# Swapping side chains on a nanobody against an Rrf2 family regulator

The target is a bacterial transcriptional regulator of the Rrf2 family. The site is mostly helical, with adjoining loops, and mixes charged and nonpolar side chains.

Target sequence: MGLSSRVKYALLALLELASHPASAPPLTIGEITGRQAIPDRYLEQILTSLRRGGIVQSQRGSRGGYTLAREAWQVTLLEIVVLVDGDRKETESNETPTIERDIVREIWEQASGQAQAVLGRYTLQNLVQKRDARKQKNPMYYI

Starting nanobody: EVQLVESGGGLVQAGGSLRLSCVASGIDISGRILAWYRQPPGNERDWVATIIDGGTAYADSVKGRFTVSRDNAKNTLYLQMNSLEPEDTATYYCWDANNNIWGQGTLVTVSS

Computed backbone of the complex, before any changes:
Amino acid sequence: MGLSSRVKYALLALLELASHPASAPPLTIGEITGRQAIPDRYLEQILTSLRRGGIVQSQRGSRGGYTLAREAWQVTLLEIVVLVDGDRKETESNETPTIERDIVREIWEQASGQAQAVLGRYTLQNLVQKRDARKQKNPMYYI
Amino acid sequence: EVQLVESGGGLVQAGGSLRLSCVASGIDISGRILAWYRQPPGNERDWVATIIDGGTAYADSVKGRFTVSRDNAKNTLYLQMNSLEPEDTATYYCWDANNNIWGQGTLVTVSS
């Protein structure tokens, strides 16, 4: 349950979308990649997953691009992580249970459960609020 | 041992209503991120609605017609579907994001 590159880039892209004024045109892929230096190969796949999950929406045409499909407070980090990385399932075979396998599985499930609890408590709006607070205090002090 | 079981699907005429249920076992749905998706025949599975502790969200195609809710005492997620259209024909699945687990699906057919 680590922070994958796909999840990192998804969160960065969503932060740009959530911070974008509702009155402005939708953000293009080029604008998103330019603001957060996200590799093109990741962003297209990420946006597809997020669109199928109803987190972003796309508009066609010369003024097209992406916007959030839900308000930022309605989207938890857990949902984002699962939509972006959930298809990368660990291979679990039909193995005969052993005491040792049960112990390892139980400890890992406990660790994963705690990580999920943290991710489920944060919304995209919480991230936007943290970004705005830090930029207001010390915008030039990010190292 | 975690299971989600959908029910309440069936055949209904356009303009009609159905209420879908998703009964959970092996987990407590309280505080979880739960959703409904649907898969129209020959198409990919698409998001319909999500419920979290702070509220609900809906796909544009169902806003105002569908309502997601949950009853923690019955460990059940609901989808109330009103003003059904033929385009709502699909297999409907419930999803628990916390475990990334899906139900088996319940078929809804809306005839014109």

Numbering is sequential along each chain, with no antibody scheme applied. The structures are computed rather than measured, so read every effect on binding as a prediction.

At the start, the binder's framework meets target R52, G53, G54 and R70. Its CDR1 and CDR2 loops reach target Q74, T76 and L78, while CDR3 lies against L78, E79 and V82. Every swap is in the binder, and each variant is built from and compared with the best design so far.

## G55Y, A97P and N98I

Do these swaps hurt or help binding?

Prediction: They hurt badly, and the starting design stays. Beforehand, binder G55 and A97 graze target W73 and V82, and N98 rests on target L78. The variant has no reliable placement. Losing a flexible glycine or adding a rigid proline could distort either loop.

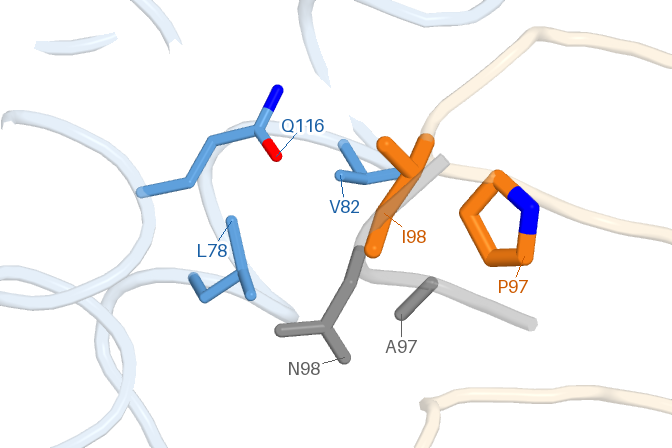
N98I and A97P near target L78, V82 and Q116, with old side chains gray, new ones orange and target residues blue. In every panel, a dashed line is a polar contact in that particular model; the text follows the consensus of the predictions, so the two can differ.

## I33V and N98Y

Would this pair be a gain or a loss for binding?

Prediction: A gain, and both swaps carry forward. In CDR1, the smaller V33 keeps the contacts with target T76 and L78. In CDR3, Y98 trades target L78 for G113 and Q116 and hydrogen-bonds to the G113 backbone, while binder A97 takes up L78. Tyrosine's longer reach plausibly helps, though neither swap is tested alone.

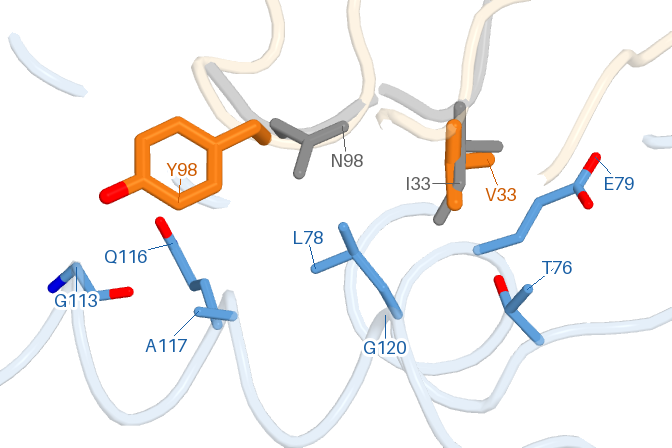
N98Y and I33V near target T76, L78, G113 and Q116.

## T56F, A97V and Y98F

Does binding survive these swaps intact?

Prediction: No, it weakens sharply, and the swaps are dropped. The original residues supply hydrogen bonds to target Q74 and G113 and packing against L78; the variant finds no dependable position. Phenylalanine lacks tyrosine's hydroxyl, but added bulk at binder 56 or 97 could equally be responsible.

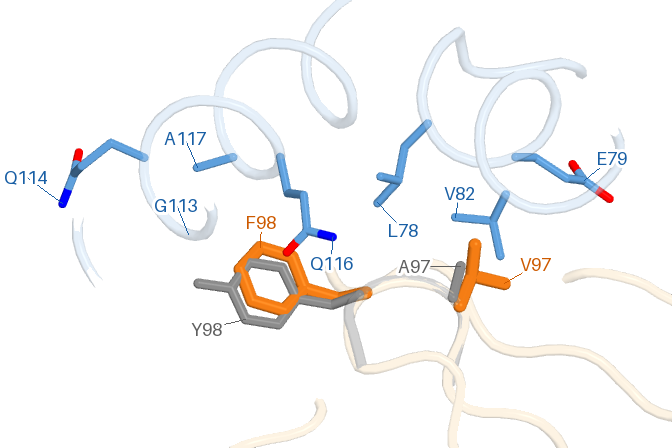
Y98F and A97V near target L78, G113 and Q116.

## A57P and N100R

Does this pair leave the binder's affinity intact?

Prediction: No, affinity drops, so neither is kept. Binder P57 still touches target R70 and Q74, and R100 still touches V82. Binder T50 gains contact with target E79, but T56 loses its backbone hydrogen bond to Q74. The neighboring proline may bend CDR2 away from that bond.

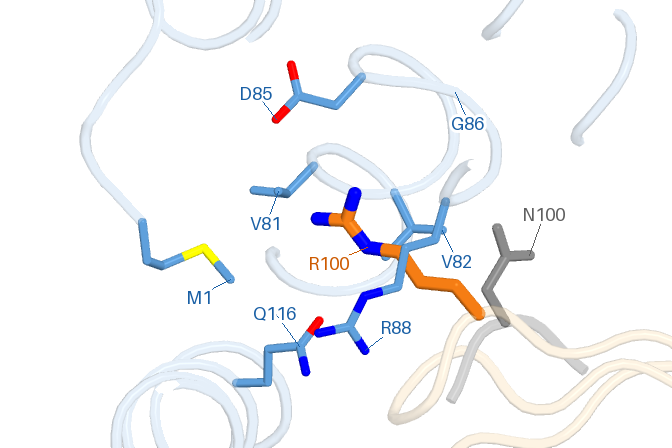
N100R near target V82, D85 and G86.

## I52F, D53E and T56H

Do these three CDR2 swaps hurt or help binding?

Prediction: They help, and all three carry forward. Binder F52 keeps target Q74 and T76 and adds W73, a natural partner for an aromatic ring. E53 brushes target R121, where D53 has no lasting contact, and H56 preserves the backbone bond to Q74. Binder V33 and T50 also pick up target E79. Broader packing may explain the improvement, but the credit cannot be divided.

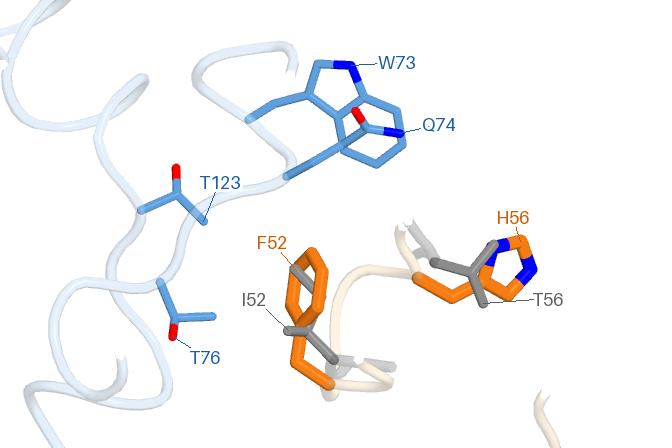
I52F and T56H near target W73, Q74 and T76.

## W95K, Y98Q and N100T

Would these CDR3 swaps be a gain or a loss for binding?

Prediction: A large loss, and they are discarded. In the best design so far, W95 covers target E79 and V82, Y98 spans G113, Q116 and A117, and N100 touches V82 and hydrogen-bonds to the G86 backbone. No convincing complex emerges afterward, perhaps because two broad rings give way to flexible polar chains.

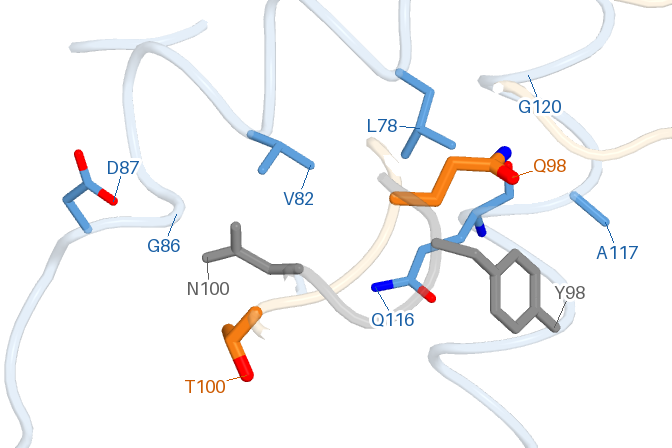
Y98Q and N100T, laid onto the earlier design's pose, near target V82, G86 and Q116.

## V33I, T50I and F52L

Does binding survive this set intact?

Prediction: No, it weakens, and the set is dropped. Binder I33 keeps target T76, L78 and G120 but loses E79. I50 still lies against E79, yet has no hydroxyl to make threonine's hydrogen bond. L52 loses target W73 and only skims Q74 and T76. Both the missing bond and the thinner packing could matter.

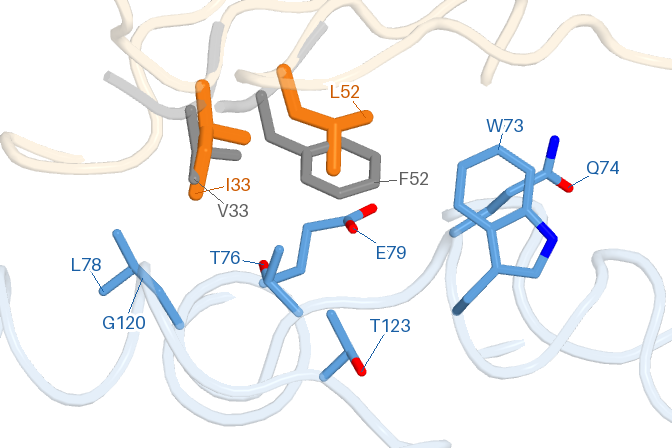
V33I and F52L near target W73, Q74, T76 and E79.

## G54L, W95F and Y98L

Do these swaps leave affinity intact?

Prediction: No, affinity falls steeply, and none is kept. Binder G54 only grazes target W73, whereas W95 covers E79 and V82 and Y98 holds the stretch around Q116. The variant cannot be placed with confidence. Both CDR3 replacements are hydrophobic but smaller, suggesting that size or shape may matter here.

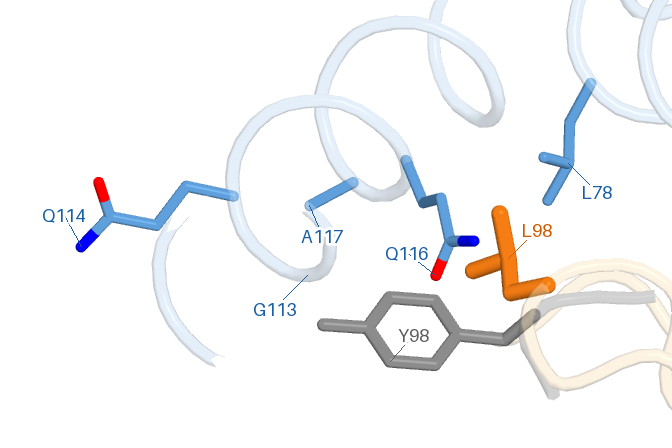
Y98L, laid onto the earlier design's pose, near target G113, Q116 and A117.

## T50R, A57Q and Y98S

Do these swaps hurt or help binding?

Prediction: They hurt greatly and are set aside. Binder T50 hydrogen-bonds to target E79, A57 sits against Q74, and Y98 against Q116; the variant has no settled arrangement. Arginine complements glutamate in charge but may be too long here, while serine cannot cover the area of a ring.

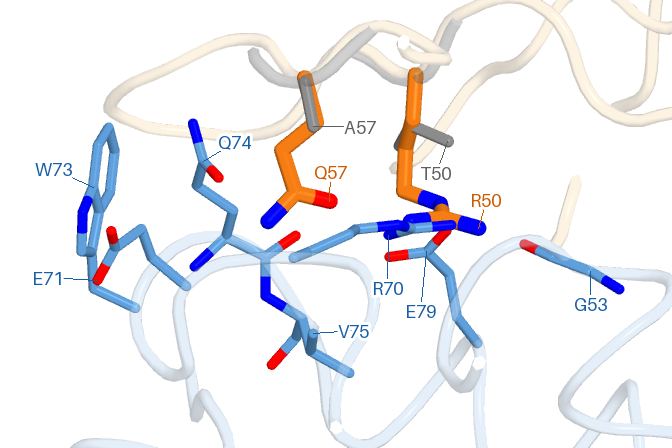
T50R and A57Q, laid onto the earlier design's pose, near target R70, Q74 and E79.

## G55F and Y98T

Would this pair be a gain or a loss for binding?

Prediction: A heavy loss, so the best design so far stands. The swaps replace a glycine beside target W73 and the tyrosine along G113, Q116 and A117, leaving no trustworthy complex. Threonine has a hydroxyl without tyrosine's reach, and a ring at binder 55 may strain CDR2.

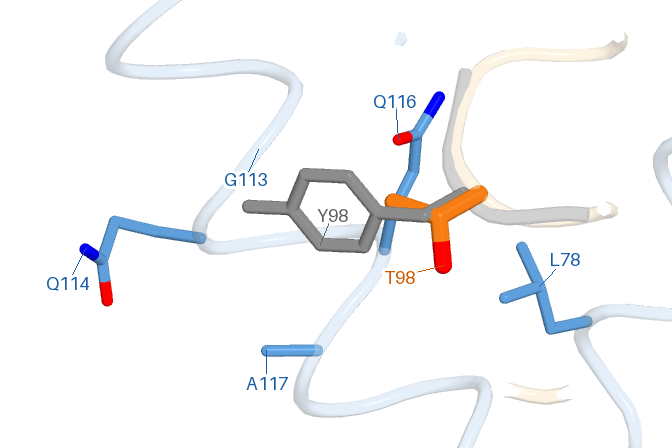
Y98T near target G113, Q116 and A117.

## G54K, G55Q and N100S

Does binding survive these swaps intact?

Prediction: No, it weakens severely, and they are dropped. Both binder glycines lightly touch target W73, and N100 bonds to the G86 backbone. The variant's position is uncertain even with Y98 retained. CDR2 may need a glycine to turn, or serine may fall short of target G86.

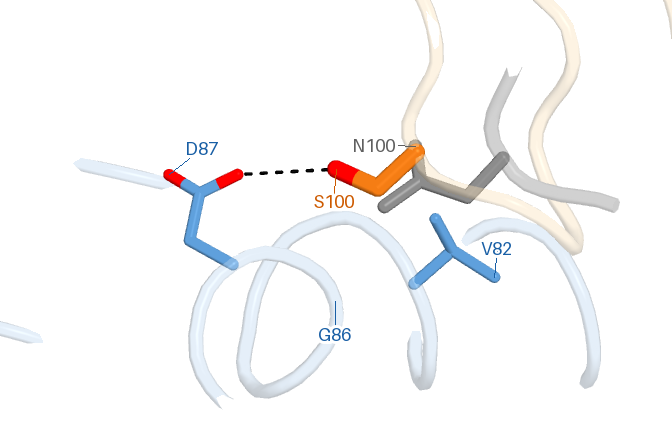
N100S near target V82, G86 and D87.

## T50R, E53D and H56Y

Do these swaps leave affinity intact?

Prediction: No, affinity drops a long way, and none carries forward. The original residues hydrogen-bond to target E79 and Q74 and brush R121; the variant yields no credible placement. This repeats the poor showing of T50R with different companions, which makes crowding by arginine a suspect without isolating it.

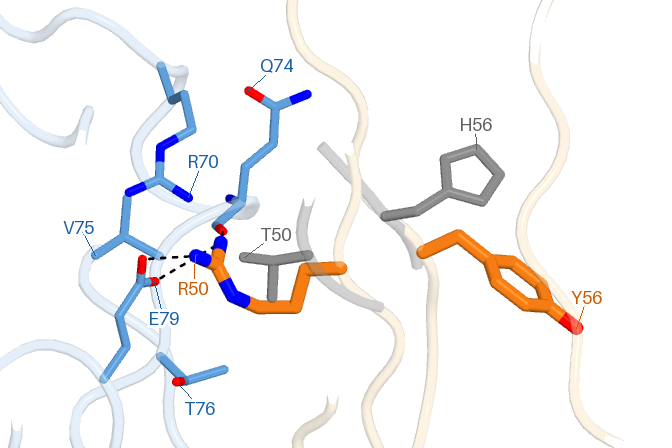
T50R and H56Y near target Q74, T76 and E79.

## G54Y, H56T and N99S

Do these swaps hurt or help binding?

Prediction: They help, and all three carry forward. Where binder G54 grazes target W73, Y54 lies against R121, and aromatic rings pair well with arginine's flat, charged end. The restored T56 keeps the backbone bond to target Q74, and binder 99 has no lasting contact either way. Y54 is the likeliest contributor, although it is not tested alone.

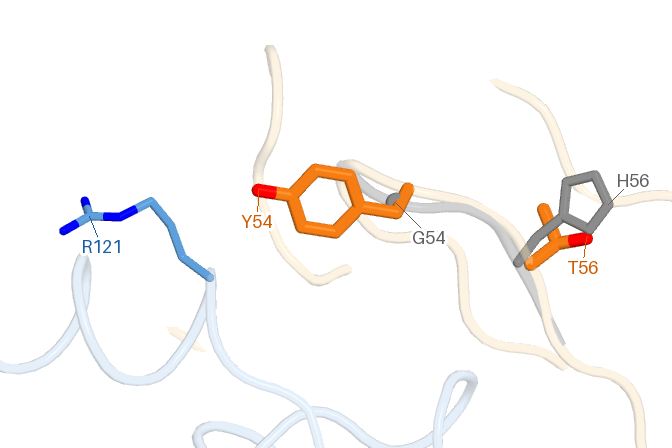
H56T and G54Y, with target R121.

## T50I and F52Y

Would this pair be a gain or a loss for binding?

Prediction: A large loss, and both are discarded. Binder T50 bonds to target E79 and F52 rests on W73, Q74 and T76, but the variant has no reliable fit. Isoleucine cannot make that bond. Since an earlier T50I variant still sits on the target, the added hydroxyl at binder 52 may also be poorly accommodated.

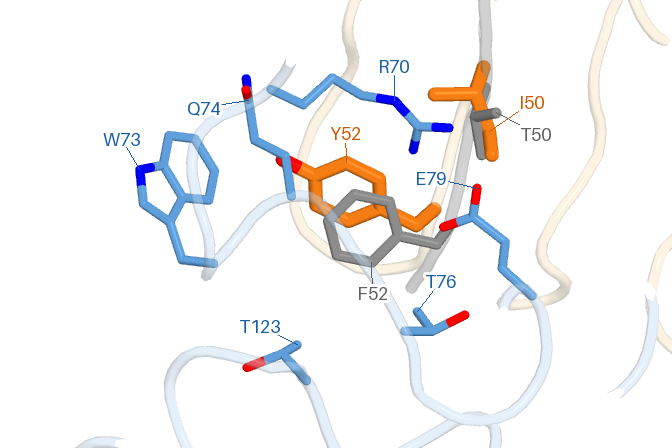
F52Y and T50I near target W73, Q74, T76 and E79.

## E53Y, Y54K and G55Y

Does binding survive these swaps intact?

Prediction: No, it weakens greatly, and they are dropped. Binder E53 and Y54 face target R121, and G55 skims W73; afterward the complex is poorly defined. Removing an acid and adding lysine near arginine could be unfavorable, as could losing the glycine.

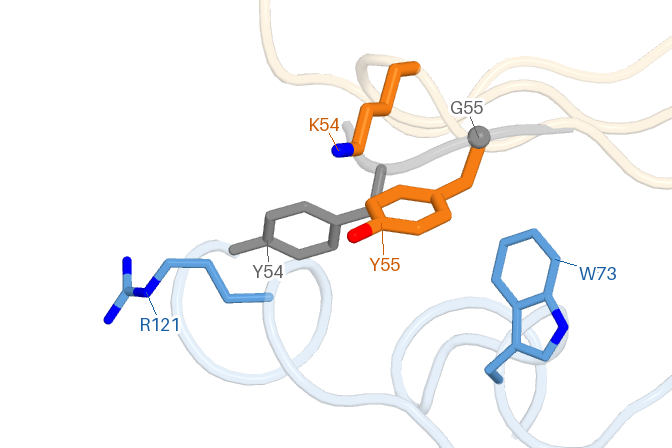
G55Y and Y54K, laid onto the earlier design's pose, near target W73 and R121.

## The overall best design

The best design is the variant made with G54Y, H56T and N99S. It differs from the start by I33V, I52F, D53E, G54Y, N98Y and N99S. Its predicted binding is far better than the start's, with moderate confidence in the modeled interface.

Final sequence: EVQLVESGGGLVQAGGSLRLSCVASGIDISGRVLAWYRQPPGNERDWVATIFEYGTAYADSVKGRFTVSRDNAKNTLYLQMNSLEPEDTATYYCWDAYSNIWGQGTLVTVSS

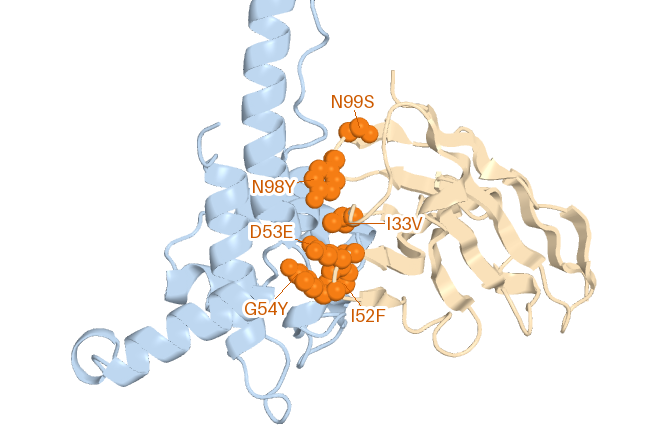
The whole final complex, with the target pale blue, the binder pale orange and side chains that differ from the start as orange spheres.

## What this target wants

The predictions favor aromatic side chains across the site: binder F52 against target W73, Q74 and T76, Y54 against R121, W95 over E79 and V82, and Y98 against L78 and Q116. Compact binder V33 and A97 fit beside target L78.

The favored polar contacts are hydrogen bonds from binder T50 to target E79 and from N100 to the G86 backbone, plus backbone bonds from binder 56 (threonine or histidine) to Q74 and from Y98 to Q116. In the framework, which is never varied, E44 forms salt bridges with target R51 and R52, W47 pairs with the R52 backbone and covers G53, G54 and R70, and Y37 touches G53.

The predictions disfavor replacing binder G55, W95 or Y98, putting arginine or isoleucine at 50, leucine or tyrosine at 52, lysine at 54, or proline at 57 or 97. Every variant combines swaps, so these preferences are inferred from groups of changes.